# Substitutions in an antibody Fv against an Eisenbergiella DNA helicase

The target was a DNA helicase from Eisenbergiella, possibly a single domain of it: MIREIKQIVENYINNRNMASLVIGTYDGKYIVTDKQKMKIPMSCVAGNLLSSLKIGDRVYLFQNDGGADFYLLEIIGLPAVLEERKP

The starting Fv, numbered sequentially along each chain (H: heavy, L: light; unprefixed residues are the target's): VH: EVQLVQSGAEVKKPGESLNISCKASGYIFDNLNIAWVRQLPGKGLEWMGIINVEESQTRYSPSFQGQVTISADKSISTAYLQWRSLKASDSAVYYCARFDFAYYYFDLWGRGTLVTVSS VL: QSVLTQPPSVSGAPGQRVTISCAGSSSLVGYILLFYWYQQLPGTAPKLLIYGDDERPSGVPDRFSGSKSGTSASLAITGLQAEDEADYYCQSYLLEPSLRIVFGTGTKVTVL

The predicted pose of the binder on its target:
Amino acid sequence: MIREIKQIVENYINNRNMASLVIGTYDGKYIVTDKQKMKIPMSCVAGNLLSSLKIGDRVYLFQNDGGADFYLLEIIGLPAVLEERKP
Amino acid sequence: EVQLVQSGAEVKKPGESLNISCKASGYIFDNLNIAWVRQLPGKGLEWMGIINVEESQTRYSPSFQGQVTISADKSISTAYLQWRSLKASDSAVYYCARFDFAYYYFDLWGRGTLVTVSS
Amino acid sequence: QSVLTQPPSVSGAPGQRVTISCAGSSSLVGYILLFYWYQQLPGTAPKLLIYGDDERPSGVPDRFSGSKSGTSASLAITGLQAEDEADYYCQSYLLEPSLRIVFGTGTKVTVL
Repeated sequence: MIREIKQIVENYINNRNMASLVIGTYDGKYIVTDKQKMKIPMSCVAGNLLSSLKIGDRVYLFQNDGGADFYLLEIIGLPAVLEERKP
Repeated sequence: EVQLVQSGAEVKKPGESLNISCKASGYIFDNLNIAWVRQLPGKGLEWMGIINVEESQTRYSPSFQGQVTISADKSISTAYLQWRSLKASDSAVYYCARFDFAYYYFDLWGRGTLVTVSS
Repeated sequence: QSVLTQPPSVSGAPGQRVTISCAGSSSLVGYILLFYWYQQLPGTAPKLLIYGDDERPSGVPDRFSGSKSGTSASLAITGLQAEDEADYYCQSYLLEPSLRIVFGTGTKVTVL
């Protein structure tokens, strides 16, 4: 009973392509993901931090349900204070 | 199939400007990141900086920030390393190398450009 | 002070095993580091030998092996051959506050 319900839930979750956190590196044109080495085009990425990206920056992205849209949540190591990030 | 072809050796005097080039020849699928690496005579390798050739986005090593200019011309898949005013201490071999951000390594190297700055 | 320190030279007779250390400075404690190795034959450009601490690219003999312990890495060459006489560099990277690609100080391998 519980085992069967758990299996059904696991199958449903796997088929939904659930929203997730993605970690990657900005290479100057794409965000290259750590796990699958996918190249995410910047046209698929939204957020207020996009203009602050520099080559080699590590990022957290939020991947929406459906898997096609990303939001730039954080540039790892960027201060939370509003300071100009040097080139 | 892909090769990095660097410009020829240079003999210069202190105070002169210099622009050396690194052209990627062969098939380039969708993206090219070129780093410049200095090797002083009898010394090791030093990373100078990196450019995404298509977007002309750059990142300099702190030791080389303000010392050189890295640029690119995407129409000919070429990266450049430029000095406004050479010093005798700039005498070295300069390599260009393709950097892969999926694996964080240099998978393809040019043959190097020897720069000799004599006073 | 170098971030990645290698012995200036090591030597061995043909058929012997040699190892090359790559010692990370104490400033690297707490970072996640991957190590890479390059071979530079006399008068030529460097060539990738080991990536991701211990992986060999296609065409690199299995007598070359890499390992990592903490902030340090090691390259081993077994069955040393005359053509292995070269300079060897380790490489790593730092991402904070920004990307910095770092090469080791280099080791000359001499085949006796």

All structures and effects on binding described here were computed from a model's assessment of the interface, and none was measured.

## H:asparagine 31 to leucine, H:phenylalanine 101 to methionine

Predicted binding fell sharply, and the model could not place this design reliably. H:Asn31 in CDR-H1 had hydrogen-bonded to target Asp27 and lain against Lys29 and Tyr30, while H:Phe101 in CDR-H3 covered Thr25, Asp27, Ile55 and Gly56. Leucine cannot make that hydrogen bond and methionine lacks a flat ring, so either could have been responsible. The starting Fv remained the current lead.

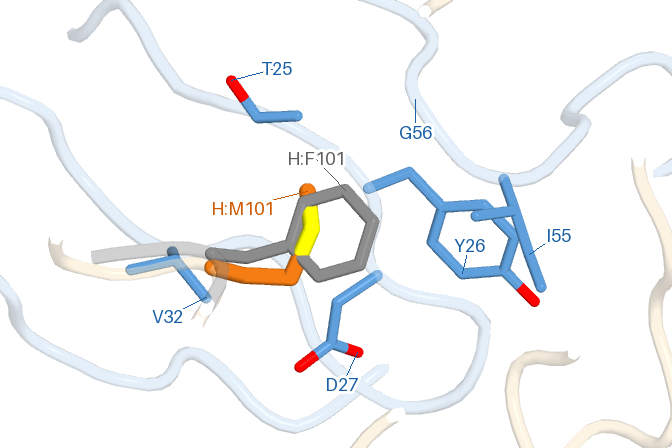
H:phenylalanine 101 to methionine is overlaid on the earlier pose near Thr25, Asp27 and Ile55, with old side chain gray, new orange and target blue. Dashes in these pictures mark polar contacts in a single prediction; the discussion ignores those that don't recur across predictions.

## H:asparagine 52 to tyrosine, L:proline 97 to aspartate

This pair was also predicted to impair binding severely, leaving no dependable pose. H:Asn52 in CDR-H2 had hydrogen-bonded to the Asp27 backbone beside Gly28, a close approach that may not accommodate tyrosine. L:Pro97 had no stable contact, though it may have shaped CDR-L3.

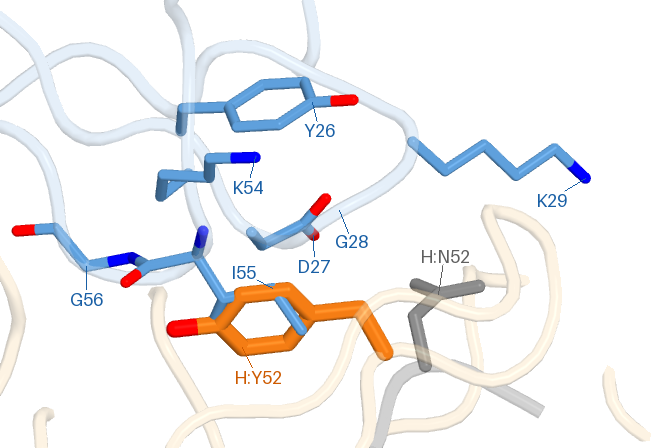
H:asparagine 52 to tyrosine is overlaid on the earlier pose beside Asp27 and Gly28.

## H:threonine 58 to lysine

Computed binding went up, making this design the current lead. Both side chains only grazed Ile55, so direct contact did not explain the gain. Elsewhere, H:Asp30 gained a salt bridge to Lys29 and H:Arg59 lost its packing against Lys54, suggesting an indirect adjustment.

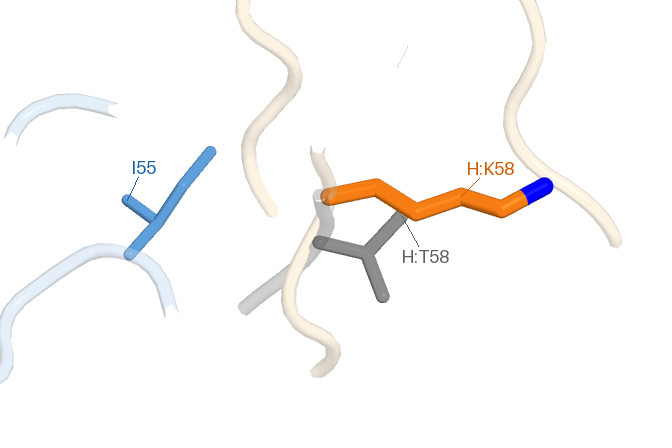
H:threonine 58 to lysine is shown with Ile55.

## H:phenylalanine 101 to tryptophan, L:tyrosine 51 to valine, L:leucine 99 to valine

Predicted binding was greatly reduced, and the pose became uncertain. Tryptophan may have been too large for the H:Phe101 site. L:Leu99 had rested on Gly56 and shared a backbone hydrogen bond with it, an arrangement that beta-branched valine could disturb. The framework residue L:Tyr51 had no consistent contact.

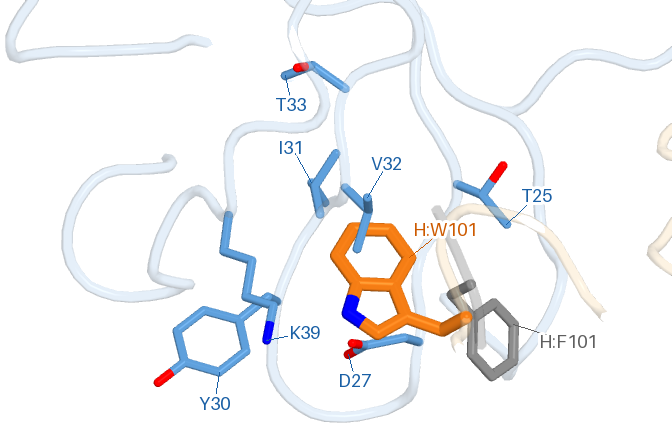
H:phenylalanine 101 to tryptophan is overlaid on the earlier pose near Thr25, Asp27 and Val32.

## H:phenylalanine 101 to arginine, L:leucine 33 to alanine, L:serine 98 to leucine

The design was predicted to bind far more weakly, with no convincing placement. Arginine might in principle pair with Asp27, but it replaced a ring that also packed against Thr25 and Ile55. L:Leu33 had no lasting contact, and L:Ser98 only brushed Gly56 and Asp57.

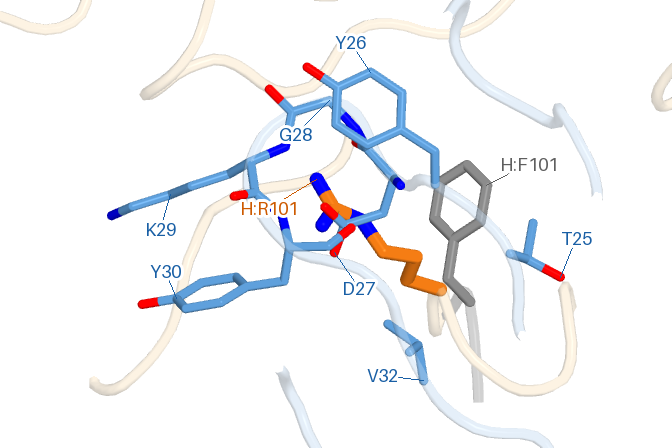
H:phenylalanine 101 to arginine is overlaid on the earlier pose near Thr25 and Asp27.

## H:tyrosine 103 to glutamate, L:isoleucine 32 to valine, L:tyrosine 93 to isoleucine

Computed binding dropped steeply, and no reliable complex emerged. H:Tyr103 had packed against Lys37, and glutamate's complementary charge did not rescue the combination. Neither light-chain residue touched the target steadily, but both may have supported the loops.

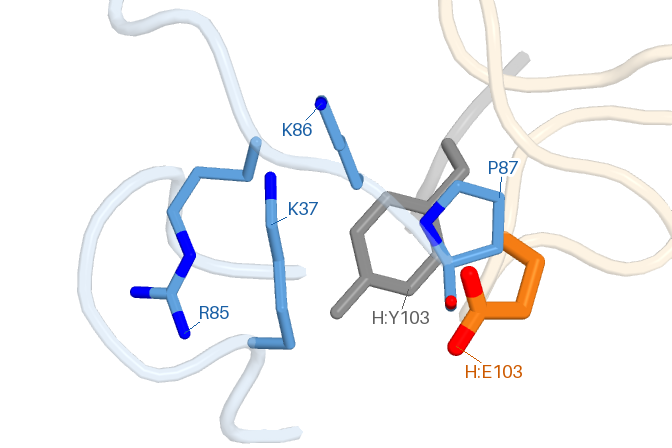
H:tyrosine 103 to glutamate is overlaid on the earlier pose near Lys37.

## H:aspartate 30 to serine, H:phenylalanine 101 to tyrosine, L:isoleucine 32 to aspartate

These substitutions were predicted to impair binding heavily, leaving the pose unresolved. H:Asp30 had held Lys29 through a salt bridge and a backbone hydrogen bond, and had also hydrogen-bonded to Tyr30. Serine removed the charge, tyrosine added a hydroxyl at a packing site, and L:Asp32 introduced charge outside the interface. Their effects could not be separated.

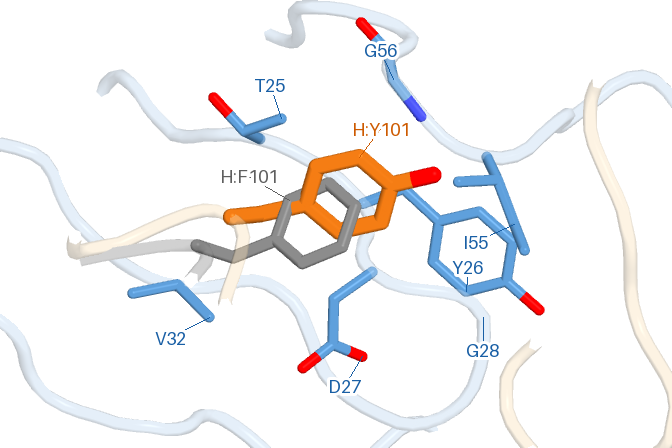
H:phenylalanine 101 to tyrosine is overlaid on the earlier pose near Thr25, Asp27 and Ile55.

## H:asparagine 31 to leucine, H:isoleucine 50 to proline, L:tyrosine 93 to leucine

Predicted binding was again much reduced, without a trustworthy pose. Leucine once more removed the hydrogen-bonding amide facing Asp27. Proline replaced a side chain packed against Ile55 and may have distorted the base of CDR-H2. L:Tyr93 had no direct contact to lose.

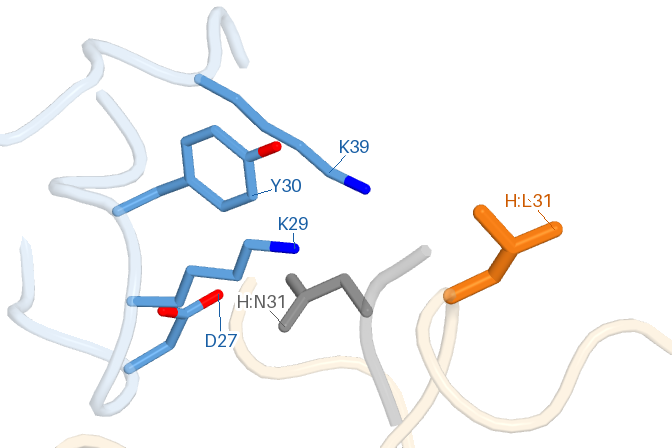
H:asparagine 31 to leucine is overlaid on the earlier pose near Asp27, Lys29 and Tyr30.

## H:glutamate 54 to arginine, H:tyrosine 104 to glycine

Computed binding went far down, and the placement was uncertain. H:Glu54 had only skimmed Lys29 in the current lead, but arginine would bring like charges together. Glycine removed a side chain that packed on Thr25 and hydrogen-bonded to Thr25 and Arg58.

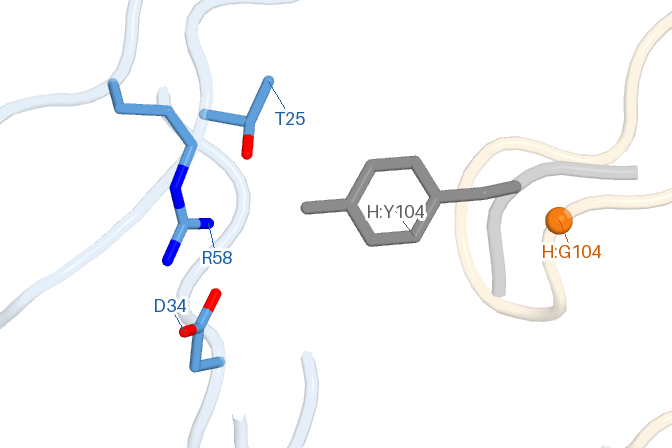
H:tyrosine 104 to glycine is overlaid on the earlier pose near Thr25 and Arg58.

## H:glutamine 57 to aspartate, L:leucine 95 to phenylalanine

This design was predicted to bind more tightly and became the current lead. H:Asp57 kept glutamine's packing on Gly28 and Ile55, adding contact with Lys54 and a hydrogen bond to the Ile55 backbone. L:Phe95 retained Arg58 and reached Thr25, plausibly through its broader surface. H:Glu54 also regained a salt bridge to Lys29, H:Phe101 reached Val32 and L:Pro97 met Gly77. Either substitution, or both, could have supplied the gain.

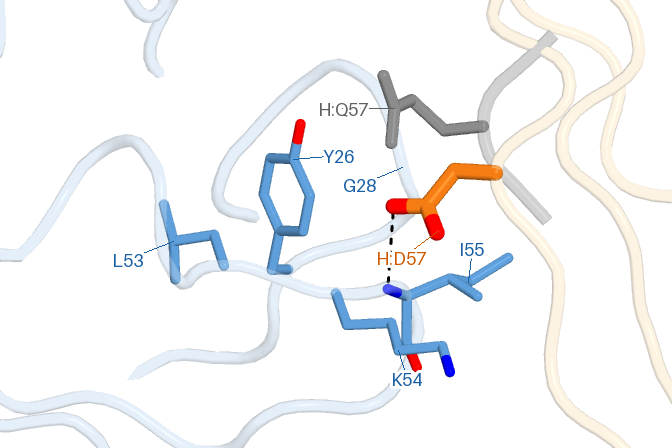
H:glutamine 57 to aspartate is shown with Gly28, Lys54 and Ile55.

## H:asparagine 31 to aspartate, L:phenylalanine 95 to aspartate, L:serine 98 to aspartate

Predicted binding was essentially unchanged, so the current lead stood. H:Asp31 still packed on Lys29 and Tyr30 but exchanged its hydrogen bond for a like-charge approach to Asp27, and L:Asp98 lost serine's hydrogen bond to Asp57. Meanwhile, L:Asp95 traded ring packing for an Arg58 salt bridge and contact with Ile76, and H:Asp30 paired with Lys39. Gains and losses may have cancelled.

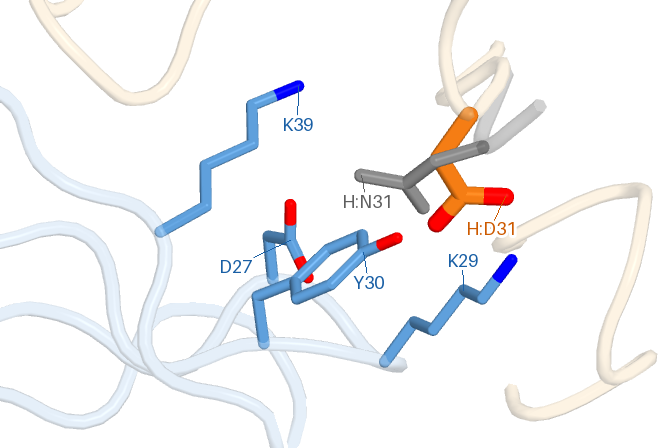
H:asparagine 31 to aspartate is shown with Asp27, Lys29, Tyr30 and Lys39.

## L:proline 97 to tryptophan, L:leucine 99 to histidine

Computed binding went down. L:Trp97 packed on Arg85 instead of Ile76 and Gly77, while L:His99 lost both the packing and the backbone hydrogen bond at Gly56. Neighboring L:Phe95 and L:Ser98 also lost contacts. CDR-L3 had probably shifted, and a new bond from L:Tyr93 to the Gly56 backbone did not compensate.

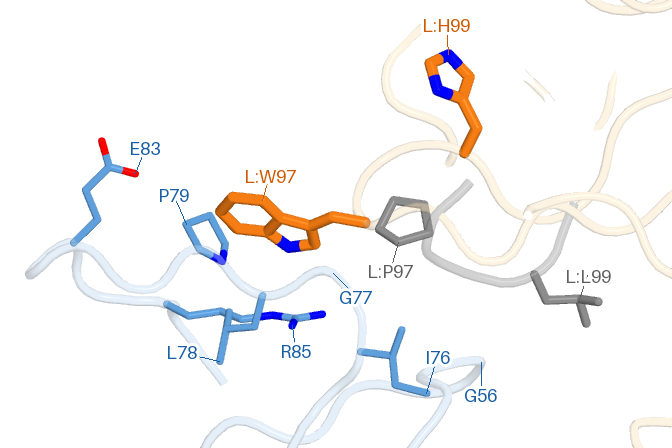
L:proline 97 to tryptophan and L:leucine 99 to histidine are shown with Gly56, Ile76, Gly77 and Arg85.

## H:phenylalanine 101 to leucine

This substitution alone greatly reduced predicted binding. Leucine kept Asp27 and Ile55 but missed Thr25 and Val32. H:Ala102 also lost its packing on Lys37, and L:Phe95 on Thr25. Hydrophobicity alone seemed insufficient here, and the ring's reach and shape probably mattered.

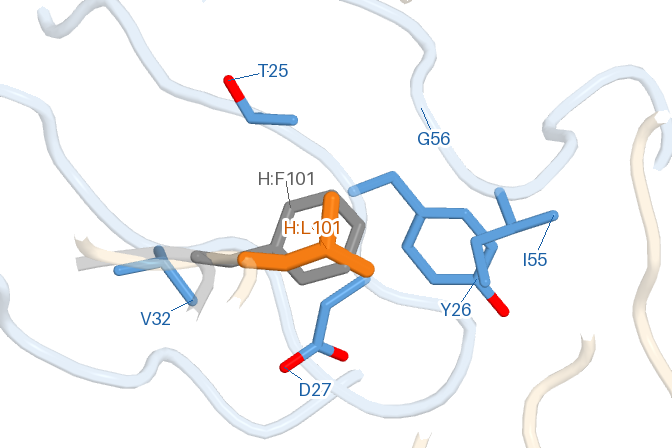
H:phenylalanine 101 to leucine is shown with Thr25, Asp27, Val32 and Ile55.

## H:glutamate 54 to aspartate, L:glutamate 55 to glutamine, L:serine 98 to glycine

Predicted binding improved, and this design became the current lead. The shorter H:Asp54 preserved both packing and the salt bridge with Lys29. L:55 stayed clear of the target, and L:Gly98 gave up the Asp57 hydrogen bond, merely grazing Gly56. These contacts did not account for the gain.

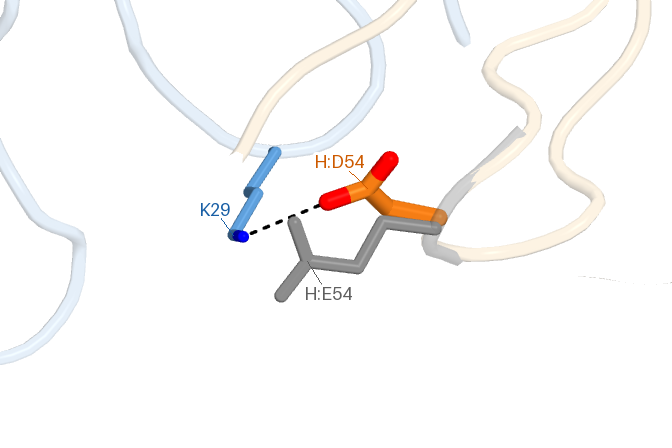
H:glutamate 54 to aspartate is shown with Lys29.

## H:asparagine 33 to serine, H:isoleucine 51 to arginine, H:tyrosine 104 to valine

The combination was predicted to weaken binding drastically and gave no secure pose. Valine could not reproduce the H:Tyr104 hydrogen bond to Thr25. H:Asn33 and H:Ile51 had made only glancing contacts, although arginine could have disrupted packing beneath CDR-H2.

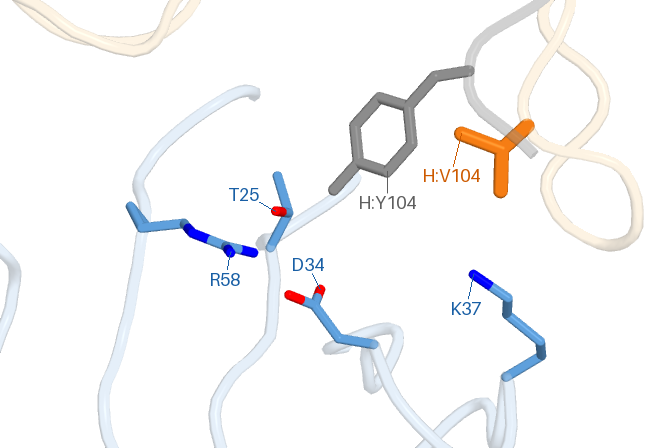
H:tyrosine 104 to valine is overlaid on the earlier pose near Thr25 and Arg58.

## H:aspartate 57 to serine

Computed binding went down. Serine retained the packing on Ile55 and the hydrogen bond to its backbone, but lost Gly28 and Lys54. Aspartate's extra reach, and perhaps its charge near the lysine, therefore appeared to contribute.

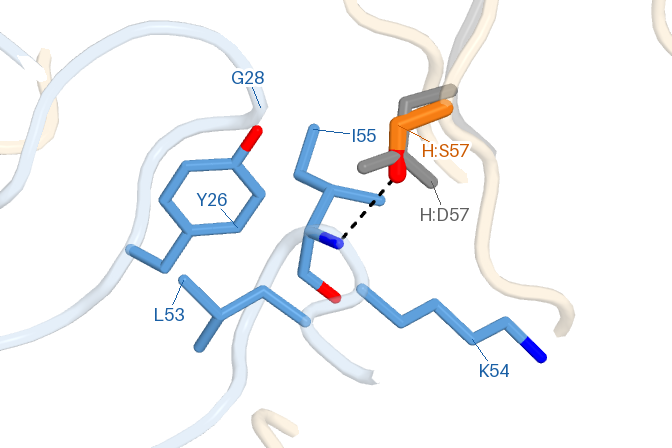
H:aspartate 57 to serine is shown with Gly28, Lys54 and Ile55.

## The final design and the target's preferences

The best design carried H:Asp54, H:Asp57, H:Lys58, L:Gln55, L:Phe95 and L:Gly98. It had a confidently modelled interface and was predicted to bind far more tightly than the starting Fv.

Its sequence was: VH: EVQLVQSGAEVKKPGESLNISCKASGYIFDNLNIAWVRQLPGKGLEWMGIINVDESDKRYSPSFQGQVTISADKSISTAYLQWRSLKASDSAVYYCARFDFAYYYFDLWGRGTLVTVSS VL: QSVLTQPPSVSGAPGQRVTISCAGSSSLVGYILLFYWYQQLPGTAPKLLIYGDDQRPSGVPDRFSGSKSGTSASLAITGLQAEDEADYYCQSYLFEPGLRIVFGTGTKVTVL

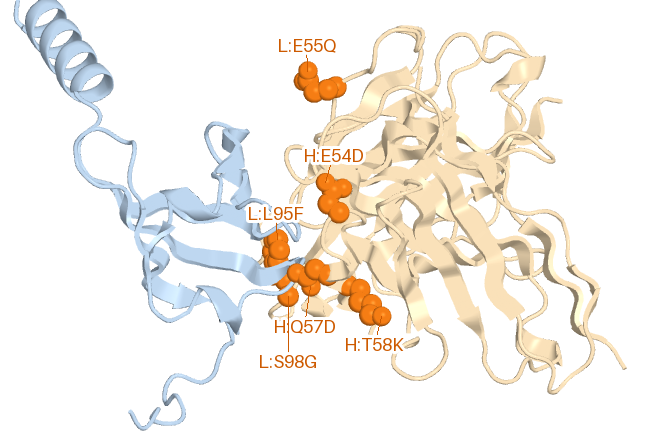
The final complex shows the target in pale blue, the binder in pale orange and substituted side chains as orange spheres.

The predictions favored phenylalanine at H:101, spanning target Thr25, Asp27, Val32 and Ile55. Around the Asp27 to Tyr30 loop they favored compact polar side chains, with acids at H:30 and H:54 for Lys29 and asparagines at H:31 and H:52 for Asp27. Aspartate was preferred to serine at H:57, while H:Ile50 and H:Arg59 packed on Ile55 and the arginine paired with target Asp57. Lysine at H:58 apparently helped indirectly.

H:Ala102 held Lys37, H:Tyr104 hydrogen-bonded to Thr25, and L:Pro97 and L:Leu99 met Gly77 and Gly56. Facing Arg58, L:95 carried phenylalanine, though aspartate was tolerated in one combination.

The clearest thing to avoid was shrinking H:Phe101. The predictions also disfavored its other replacements, leucine at H:31, bulk at H:52, positive charge at H:54, small residues at H:104 and larger rings at L:97 and L:99, although those warnings all came from combined substitutions.